The target is an archaeal protein containing a polymerase beta nucleotidyltransferase domain. The site centres on an exposed strand near its C-terminus, together with neighbouring helices and loops.

Target sequence: MTDAFDADIDKVTGRIRDEIPGIVSVYLFGSIAKGTYDENSDYDIAVIVNELPEDDIGKISNIRYSLLDQLKRPLDIVILALSDLEHPSPLLYEIYHSRKLIYGQDILTTFKNVIADMKPVTVDGATVGYYVGY

Starting binder, a 93-residue minibinder: MKLIIDFRSGGSYKSYEFEIDEDNLPESLEEVVEEVKEILGDYRAGKEDLEEFLEALEEEEDDLEEVMEKLLRFIEEYFKLNDNSRVWVTLEV

Folding the sequences together gives this model.
Amino acid sequence: MTDAFDADIDKVTGRIRDEIPGIVSVYLFGSIAKGTYDENSDYDIAVIVNELPEDDIGKISNIRYSLLDQLKRPLDIVILALSDLEHPSPLLYEIYHSRKLIYGQDILTTFKNVIADMKPVTVDGATVGYYVGY
Amino acid sequence: MKLIIDFRSGGSYKSYEFEIDEDNLPESLEEVVEEVKEILGDYRAGKEDLEEFLEALEEEEDDLEEVMEKLLRFIEEYFKLNDNSRVWVTLEV
């Protein structure tokens, strides 16, 4: 994580911790975490919780609205329960491989086997999808 | 075989599974696209665009990876997704 993003990430983490109960981990992922970002890239934040909160979409909206015009980039948040980590998905694959731990425990280290059978499909160097079950 | 389409938009992450017949992909994929249209509620592509997509699948012998790419591109271009939307296509055998 670079100094250019630290102030924004601190603000986001603070609001997440105020709004969302039962947090296990907060991760930055995606292009900013990988260092492949450009001027149009958003912050991608994954919040791992013990159990999905009531009105999780509303809680995300509250966080985004409270930070309106206070961040250098748009903010995308996804909330995942521990039970969501037990099934392979493209989202889990991307979080696992690009993650930087912002807060809490690095819980994803214990879920490596869940995505182990996923194989990215590329055409001309771009990922277009996944195979599962090879 | 199973086709899985995952959508991420804003804070929402939704996953939809479809059974498809790999021996009859154009018919299976037409059904998938129609169901996705009902789920999303918005559809920018016209009837002619869907017909062109399906015709391309029938007239060319694409491998499965090329079919996945065509489906992904069709969904990305022709469904009304917001700017921070992401879609993935997964095949499960």

At the start, the binder's third strand pairs with target Y130 and V132 through backbone hydrogen bonds. Its third helix lies against target V121, V123, V128 and Y131, while its strands also reach target P90, L91 and E94. All structures and binding changes here are computed, and none is measured.

## Round 1

Q: What follows from L to P at position 64 and E to N at position 65, in the binder's third helix?

A: Predicted binding is reduced. E65 rests on target V121 and Y131, and L64 grazes Y131, but neither replacement keeps a steady contact. Proline may distort the helix, or asparagine may be too short.

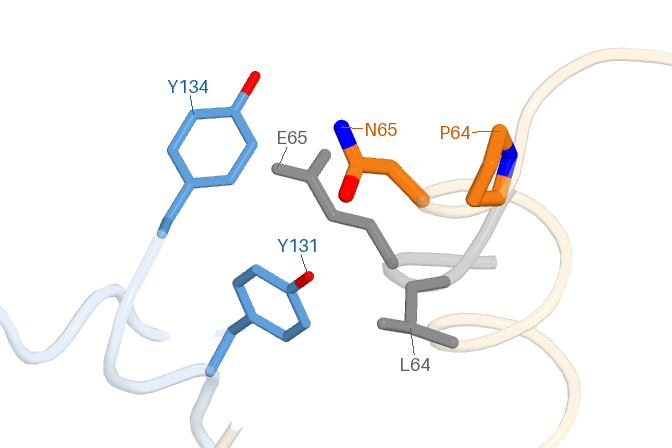
L to P at position 64 and E to N at position 65 near target Y131 and Y134, with old side chains gray (overlaid on the new pose), new ones orange and target residues blue. Throughout, dashed lines are the polar contacts of just the one model drawn; the text goes by what most predictions agree on, which may be fewer bonds.

## Round 2

Q: How does W to L at position 88, in the third strand, fare?

A: It brings a large predicted loss, with no reliable pose. W88 lies against target P90, E94 and Y130 and hydrogen-bonds to E94. Leucine lacks both the broad ring and the hydrogen-bond donor, which may explain the loss.

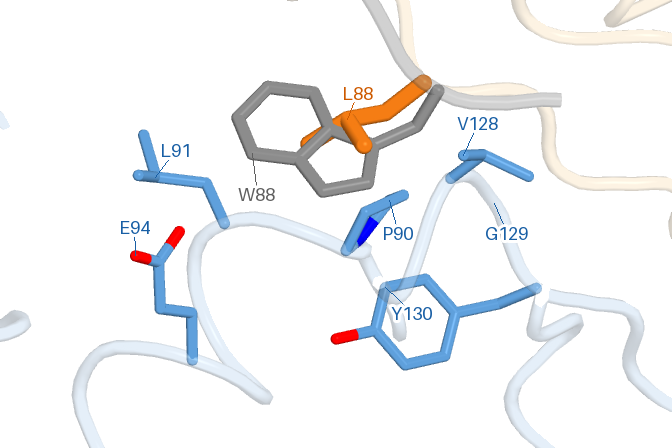
W to L at position 88, beside target P90, E94 and Y130.

## Round 3

Q: What about D to S at position 49, in the second helix, with V to I at position 89, in the third strand?

A: Predicted binding is improved, and both mutations enter the running best. Position 49 stays clear of the target, I89 keeps the backbone bond to target Y130, and binder W88 loses its packing on Y130. These contacts do not explain the gain.

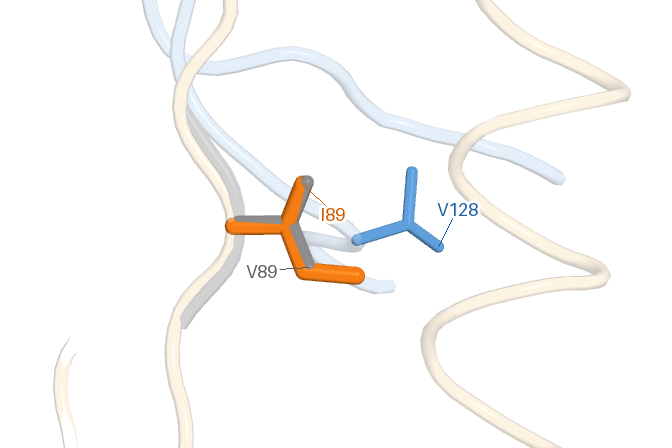
V to I at position 89, near target V128.

## Round 4

Q: The third strand takes R to N at position 86 and W to R at position 88. What happens?

A: The pair is predicted to destabilize the complex greatly, leaving its arrangement uncertain. It removes the arginine that forms a salt bridge with target E94 and the ring that covers target P90. Either could matter.

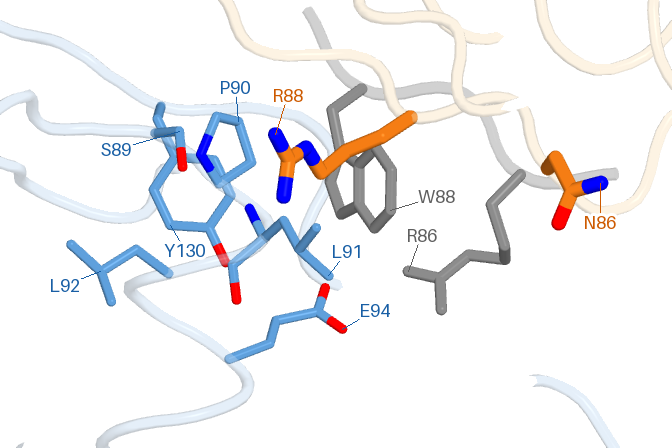
R to N at position 86 and W to R at position 88, overlaid on the earlier pose near target P90 and E94.

## Round 5

Q: What comes of D to E at position 6 and Y to S at position 13, in the first and second strands?

A: The modelled interaction gets much weaker, and no trustworthy pose emerges. Beforehand, D6 touches target P90 and Y13 covers target L91. Serine probably cannot supply the ring's nonpolar surface, though the longer acid may also contribute.

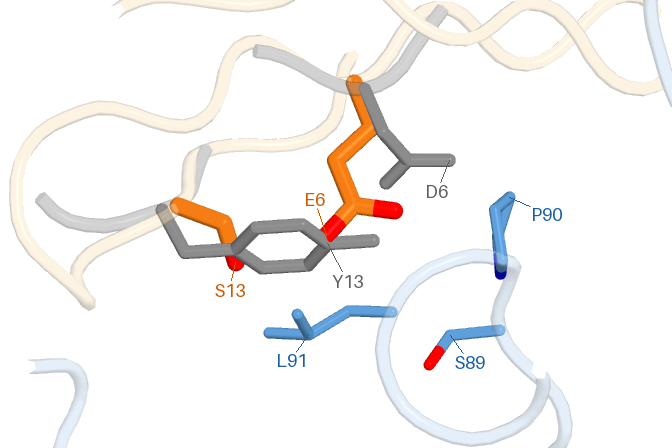
D to E at position 6 and Y to S at position 13, overlaid on the earlier pose near target S89, P90 and L91.

## Round 6

Q: How do I to T at position 89 and E to T at position 92 affect this third-strand design?

A: They are computed to be strongly unfavorable. Yet T89 adds a hydrogen bond to the backbone of target V128, T92 adds one to that of V132, and their earlier contacts persist. The contacts leave the loss unexplained; perhaps the binder's fold needs a nonpolar residue at 89.

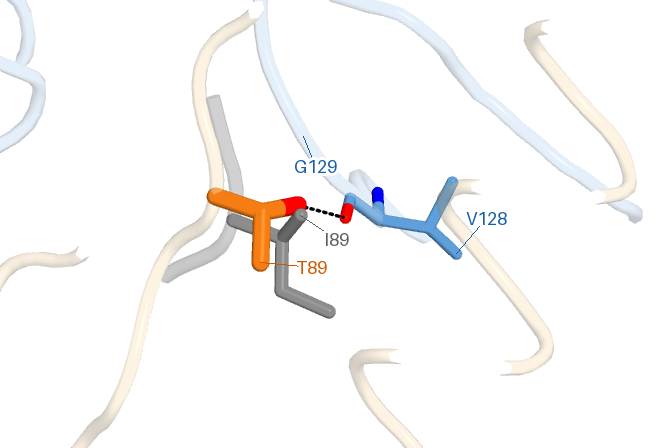
I to T at position 89, beside target V128 and G129.

## Round 7

Q: What results from L to F at position 72, in the third helix, with E to Q at position 92?

A: The result is a predicted loss. The positions still touch target V128 and V132, respectively, and new contacts appear, including a salt bridge from binder R73 to target D124 and a backbone bond from I89 to target V128. Nothing in these contacts accounts for the loss.

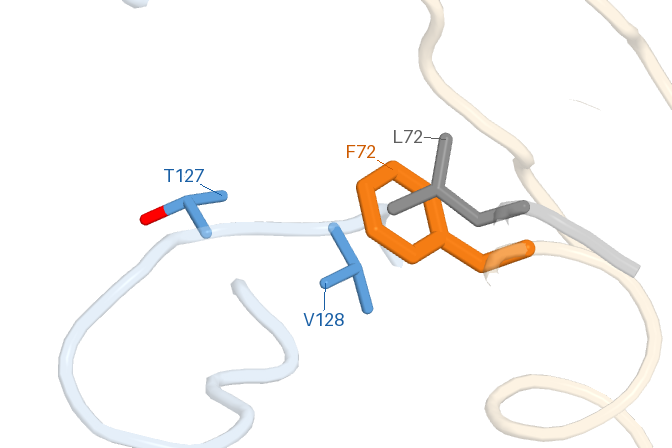
L to F at position 72, beside target T127 and V128.

## Round 8

Q: And L to K at position 72?

A: Lysine is predicted to stabilize the complex and joins the running best. It still rests on target V128, while binder Y13 gains contact with target S89, W88 with G129, and I89 a backbone bond to V128. That bond also appears in round 7, so it cannot be the whole explanation. Lysine may suit this spot by packing with its carbon chain while its charge reaches water.

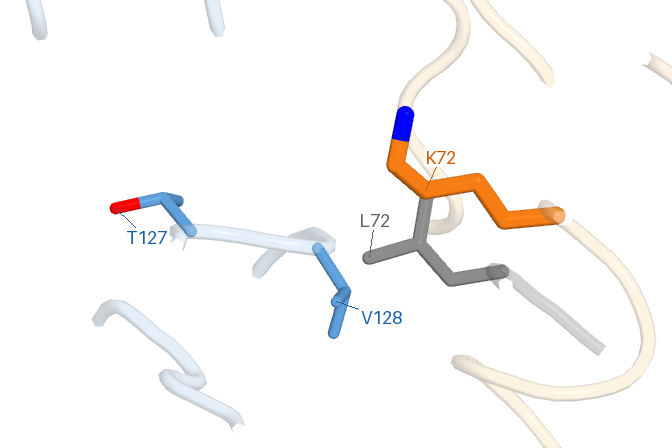
L to K at position 72, beside target T127 and V128.

## Round 9

Q: What do Y to H at position 13 and W to L at position 88 do together?

A: Predicted binding is sharply reduced. H13 keeps target L91 but loses S89. L88 keeps target P90 and exchanges G129 for T127 and V128. Binder R8 gains a salt bridge to target E94, but that apparently cannot offset shrinking both aromatic side chains.

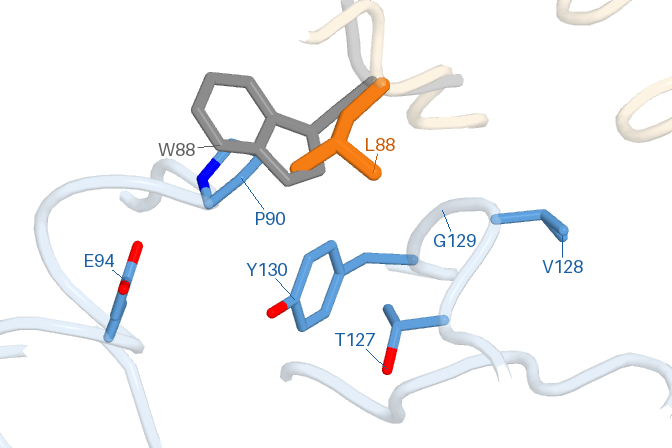
W to L at position 88, near target P90, T127, V128 and G129.

## Round 10

Q: How does Y to S at position 13 fare with T to V at position 90, in the third strand?

A: The modelled interaction gets weaker. S13 only brushes target L91, and V90 trades target Y130 for P90 while keeping V132. Binder R8 now reaches target L91 and E94, but its slender chain may be a poor substitute for the ring.

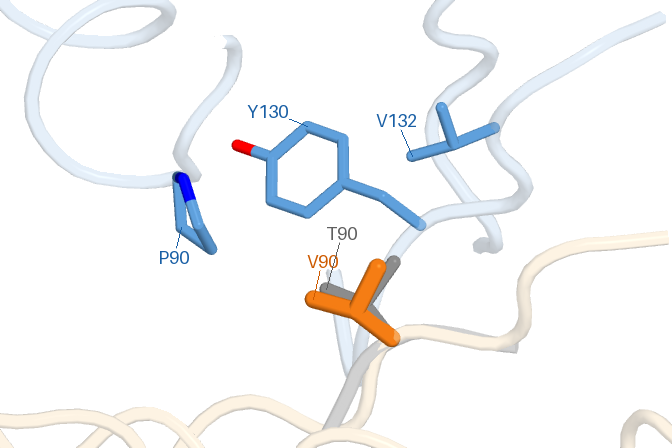
T to V at position 90, among target P90, Y130 and V132.

## Round 11

Q: What about R to K at position 8, in the first strand, and E to L at position 66, in the third helix?

A: Predicted binding is essentially unchanged, so the running best stands. Position 8 swaps its salt bridge with target D44 for one with D76 and touches target L91, suggesting that either positive side chain can find an acid here. Position 66 has no steady contact before or after.

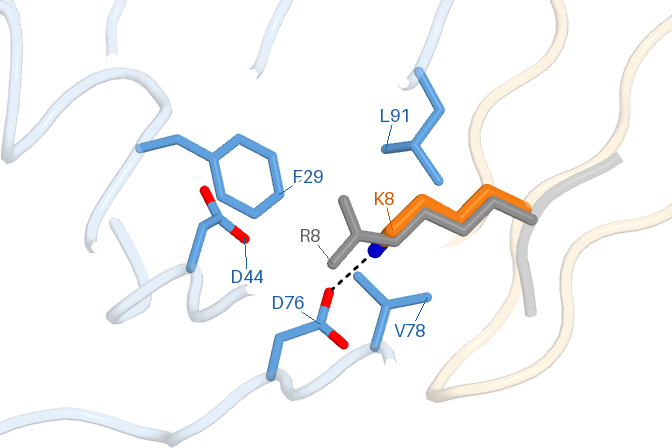
R to K at position 8, near target D44, D76 and L91.

## Round 12

Q: The third strand takes L to Y at position 91 and E to N at position 92. What follows?

A: A large predicted loss follows, and the binder cannot be placed with confidence. Binder L91 normally touches target Y131 and makes backbone bonds to Y130 and V132, while E92 lies on V132. A bulky tyrosine could disrupt this pairing, though its effect is not isolated.

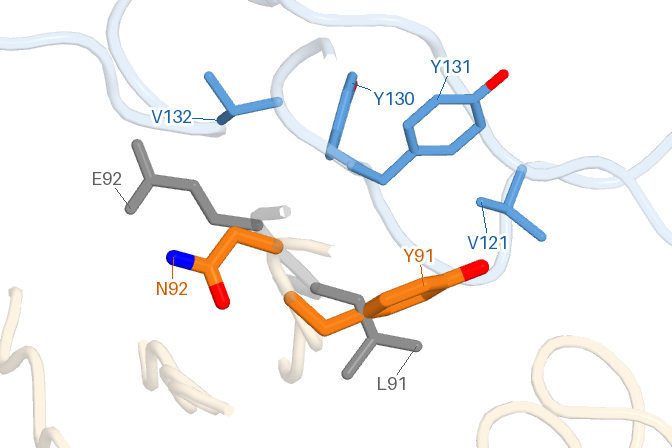
L to Y at position 91 and E to N at position 92, near target Y130, Y131 and V132.

## Round 13

Q: What is the effect of Y to I at position 13 and R to S at position 86?

A: They are computed to be highly unfavorable. I13 keeps target L91 but not S89, and S86 gives up the salt bridge to target E94. Binder D6, W88 and I89 also lose contacts, suggesting a wider loosening.

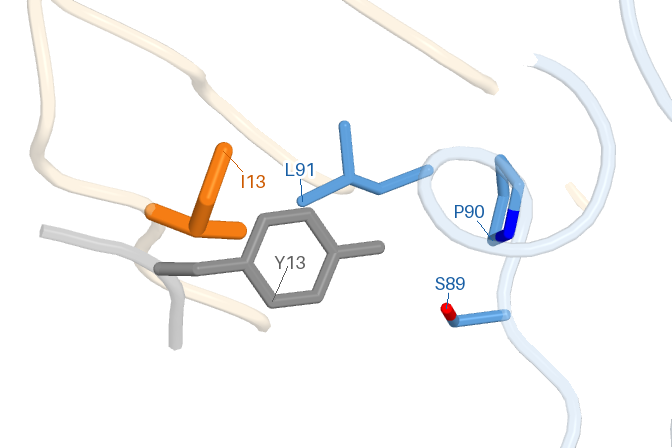
Y to I at position 13, beside target S89, P90 and L91.

## Round 14

Q: How do E to P at position 65 and L to V at position 91 fare?

A: Predicted binding stays about level, and neither is kept. P65 still touches target V121 and Y131, so this contact apparently needs no charge. Binder V91 preserves the strand pairing and the packing on Y131, suggesting that a smaller nonpolar residue suffices.

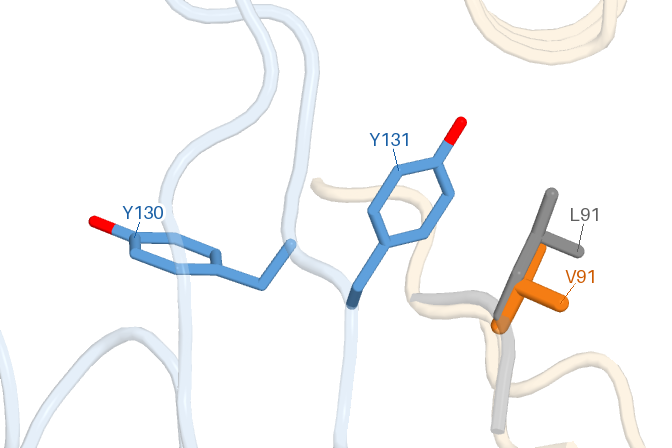
L to V at position 91, beside target Y130 and Y131.

## Round 15

Q: What happens with Y to F at position 13 and L to E at position 91?

A: The modelled interaction gets far weaker, with no dependable pose. Glutamate puts a charge where leucine meets the ring of target Y131, a plausible cost. Position 13, previously against target S89 and L91, also loses its hydroxyl, and the effects cannot be separated.

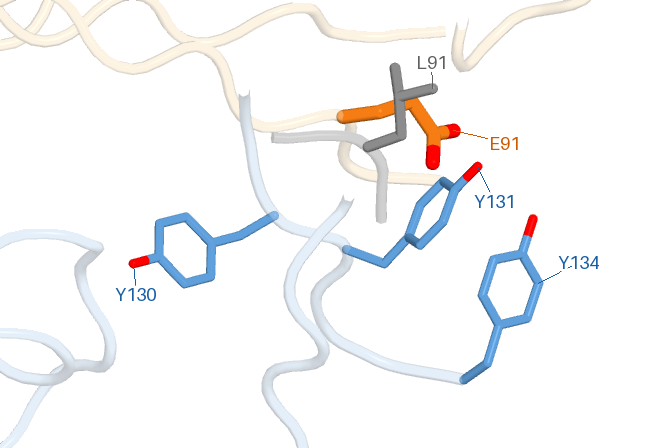
L to E at position 91, near target Y130, Y131 and Y134.

## Round 16

Q: What comes of S to V at position 12, in the second strand, and W to T at position 88?

A: The pair is predicted to destabilize the complex. V12 settles against target I57, which serine only skims. T88 keeps target P90 and exchanges G129 for Y130, while binder Y13 loses target S89. The missing tryptophan surface probably outweighs the added contacts.

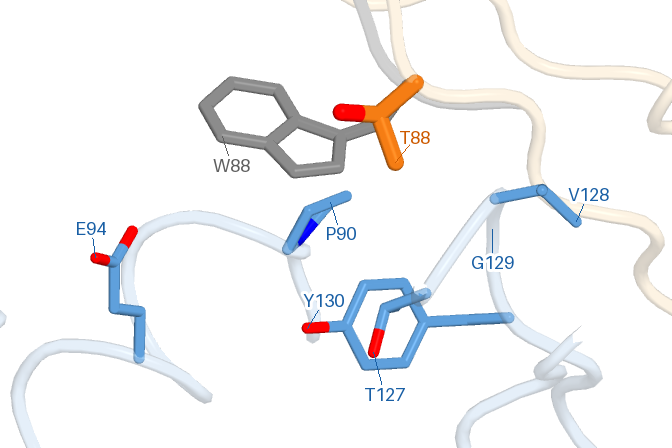
W to T at position 88, near target P90, G129 and Y130.

## Round 17

Q: What does E to K at position 69, in the third helix, do?

A: Predicted binding barely moves, and the mutation is not kept. Lysine retains the packing on target V123 and V128 and adds a salt bridge to D124. Exposed charge pairs often contribute little because water competes for them.

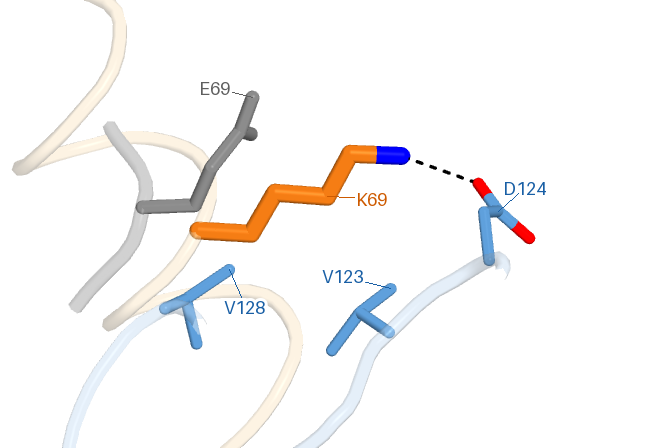
E to K at position 69, beside target V123, D124 and V128.

## Round 18

Q: How about E to I at position 66 with V to N at position 93, the binder's last residue?

A: They give a predicted gain and enter the running best. I66 makes a faint new contact with target V123, and N93 keeps the backbone bond to target V132. A polar residue may suit the chain end, but these small contact changes do not show which mutation helps.

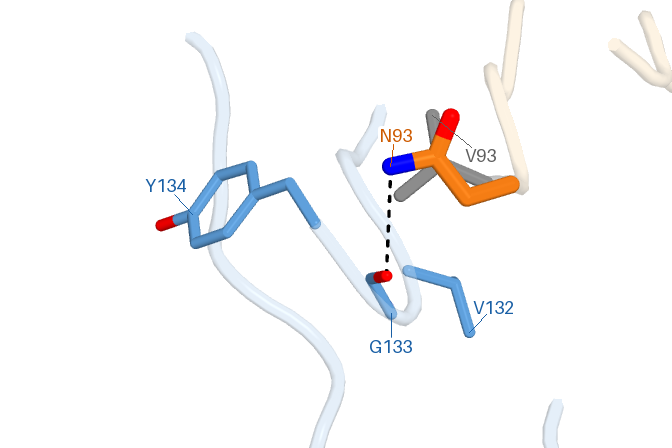
V to N at position 93, beside target V132, G133 and Y134.

## Round 19

Q: What results from Y to S at position 13 with E to K at position 69?

A: Predicted binding is reduced. K69 again pairs with target D124, but S13 loses the packing on target S89 and L91 and a hydrogen bond to the L91 backbone. Binder W88 and I89 lose contacts too. Since K69 alone is about neutral in round 17, serine is the likelier cause.

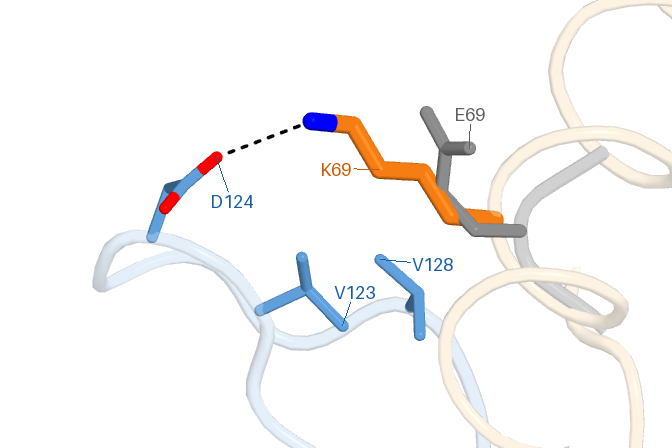
E to K at position 69, near target V123, D124 and V128.

## The overall best

The best design comes from round 18, with a confidently modelled interface and a large predicted gain over the start. It carries D to S at position 49, E to I at position 66, L to K at position 72, V to I at position 89 and V to N at position 93.

Final sequence: MKLIIDFRSGGSYKSYEFEIDEDNLPESLEEVVEEVKEILGDYRAGKESLEEFLEALEEEEDDLEIVMEKLKRFIEEYFKLNDNSRVWITLEN

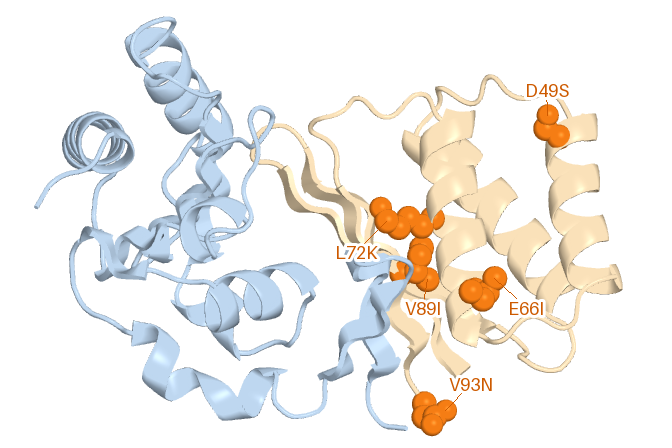
The final complex, with the target pale blue, the binder pale orange and side chains that differ from the start as orange spheres.

## What this target wants

The predictions favor a binder strand whose positions 89, 91 and 93 pair with the backbone of target V128, Y130 and V132. They favor nonpolar side chains along it: isoleucine at 89, and leucine or valine at 91 against target Y131.

Beside that strand, they favor tryptophan at 88 over target P90 and tyrosine at 13 over target S89 and L91. Every variant replacing either has reduced predicted binding, although only position 88 is tested alone. Position 8 accepts arginine or lysine near target D44 and D76. In the helix, positions 65, 68, 69 and 72 supply carbon surface to target V121, V123, V128 and Y131, with lysine preferred to leucine at 72.

On evidence from paired mutations, the predictions argue against proline at 64, threonine at 89, tyrosine or glutamate at 91, and replacing R86 or E92. Extra hydrogen bonds and salt bridges alone are no assurance of a predicted gain.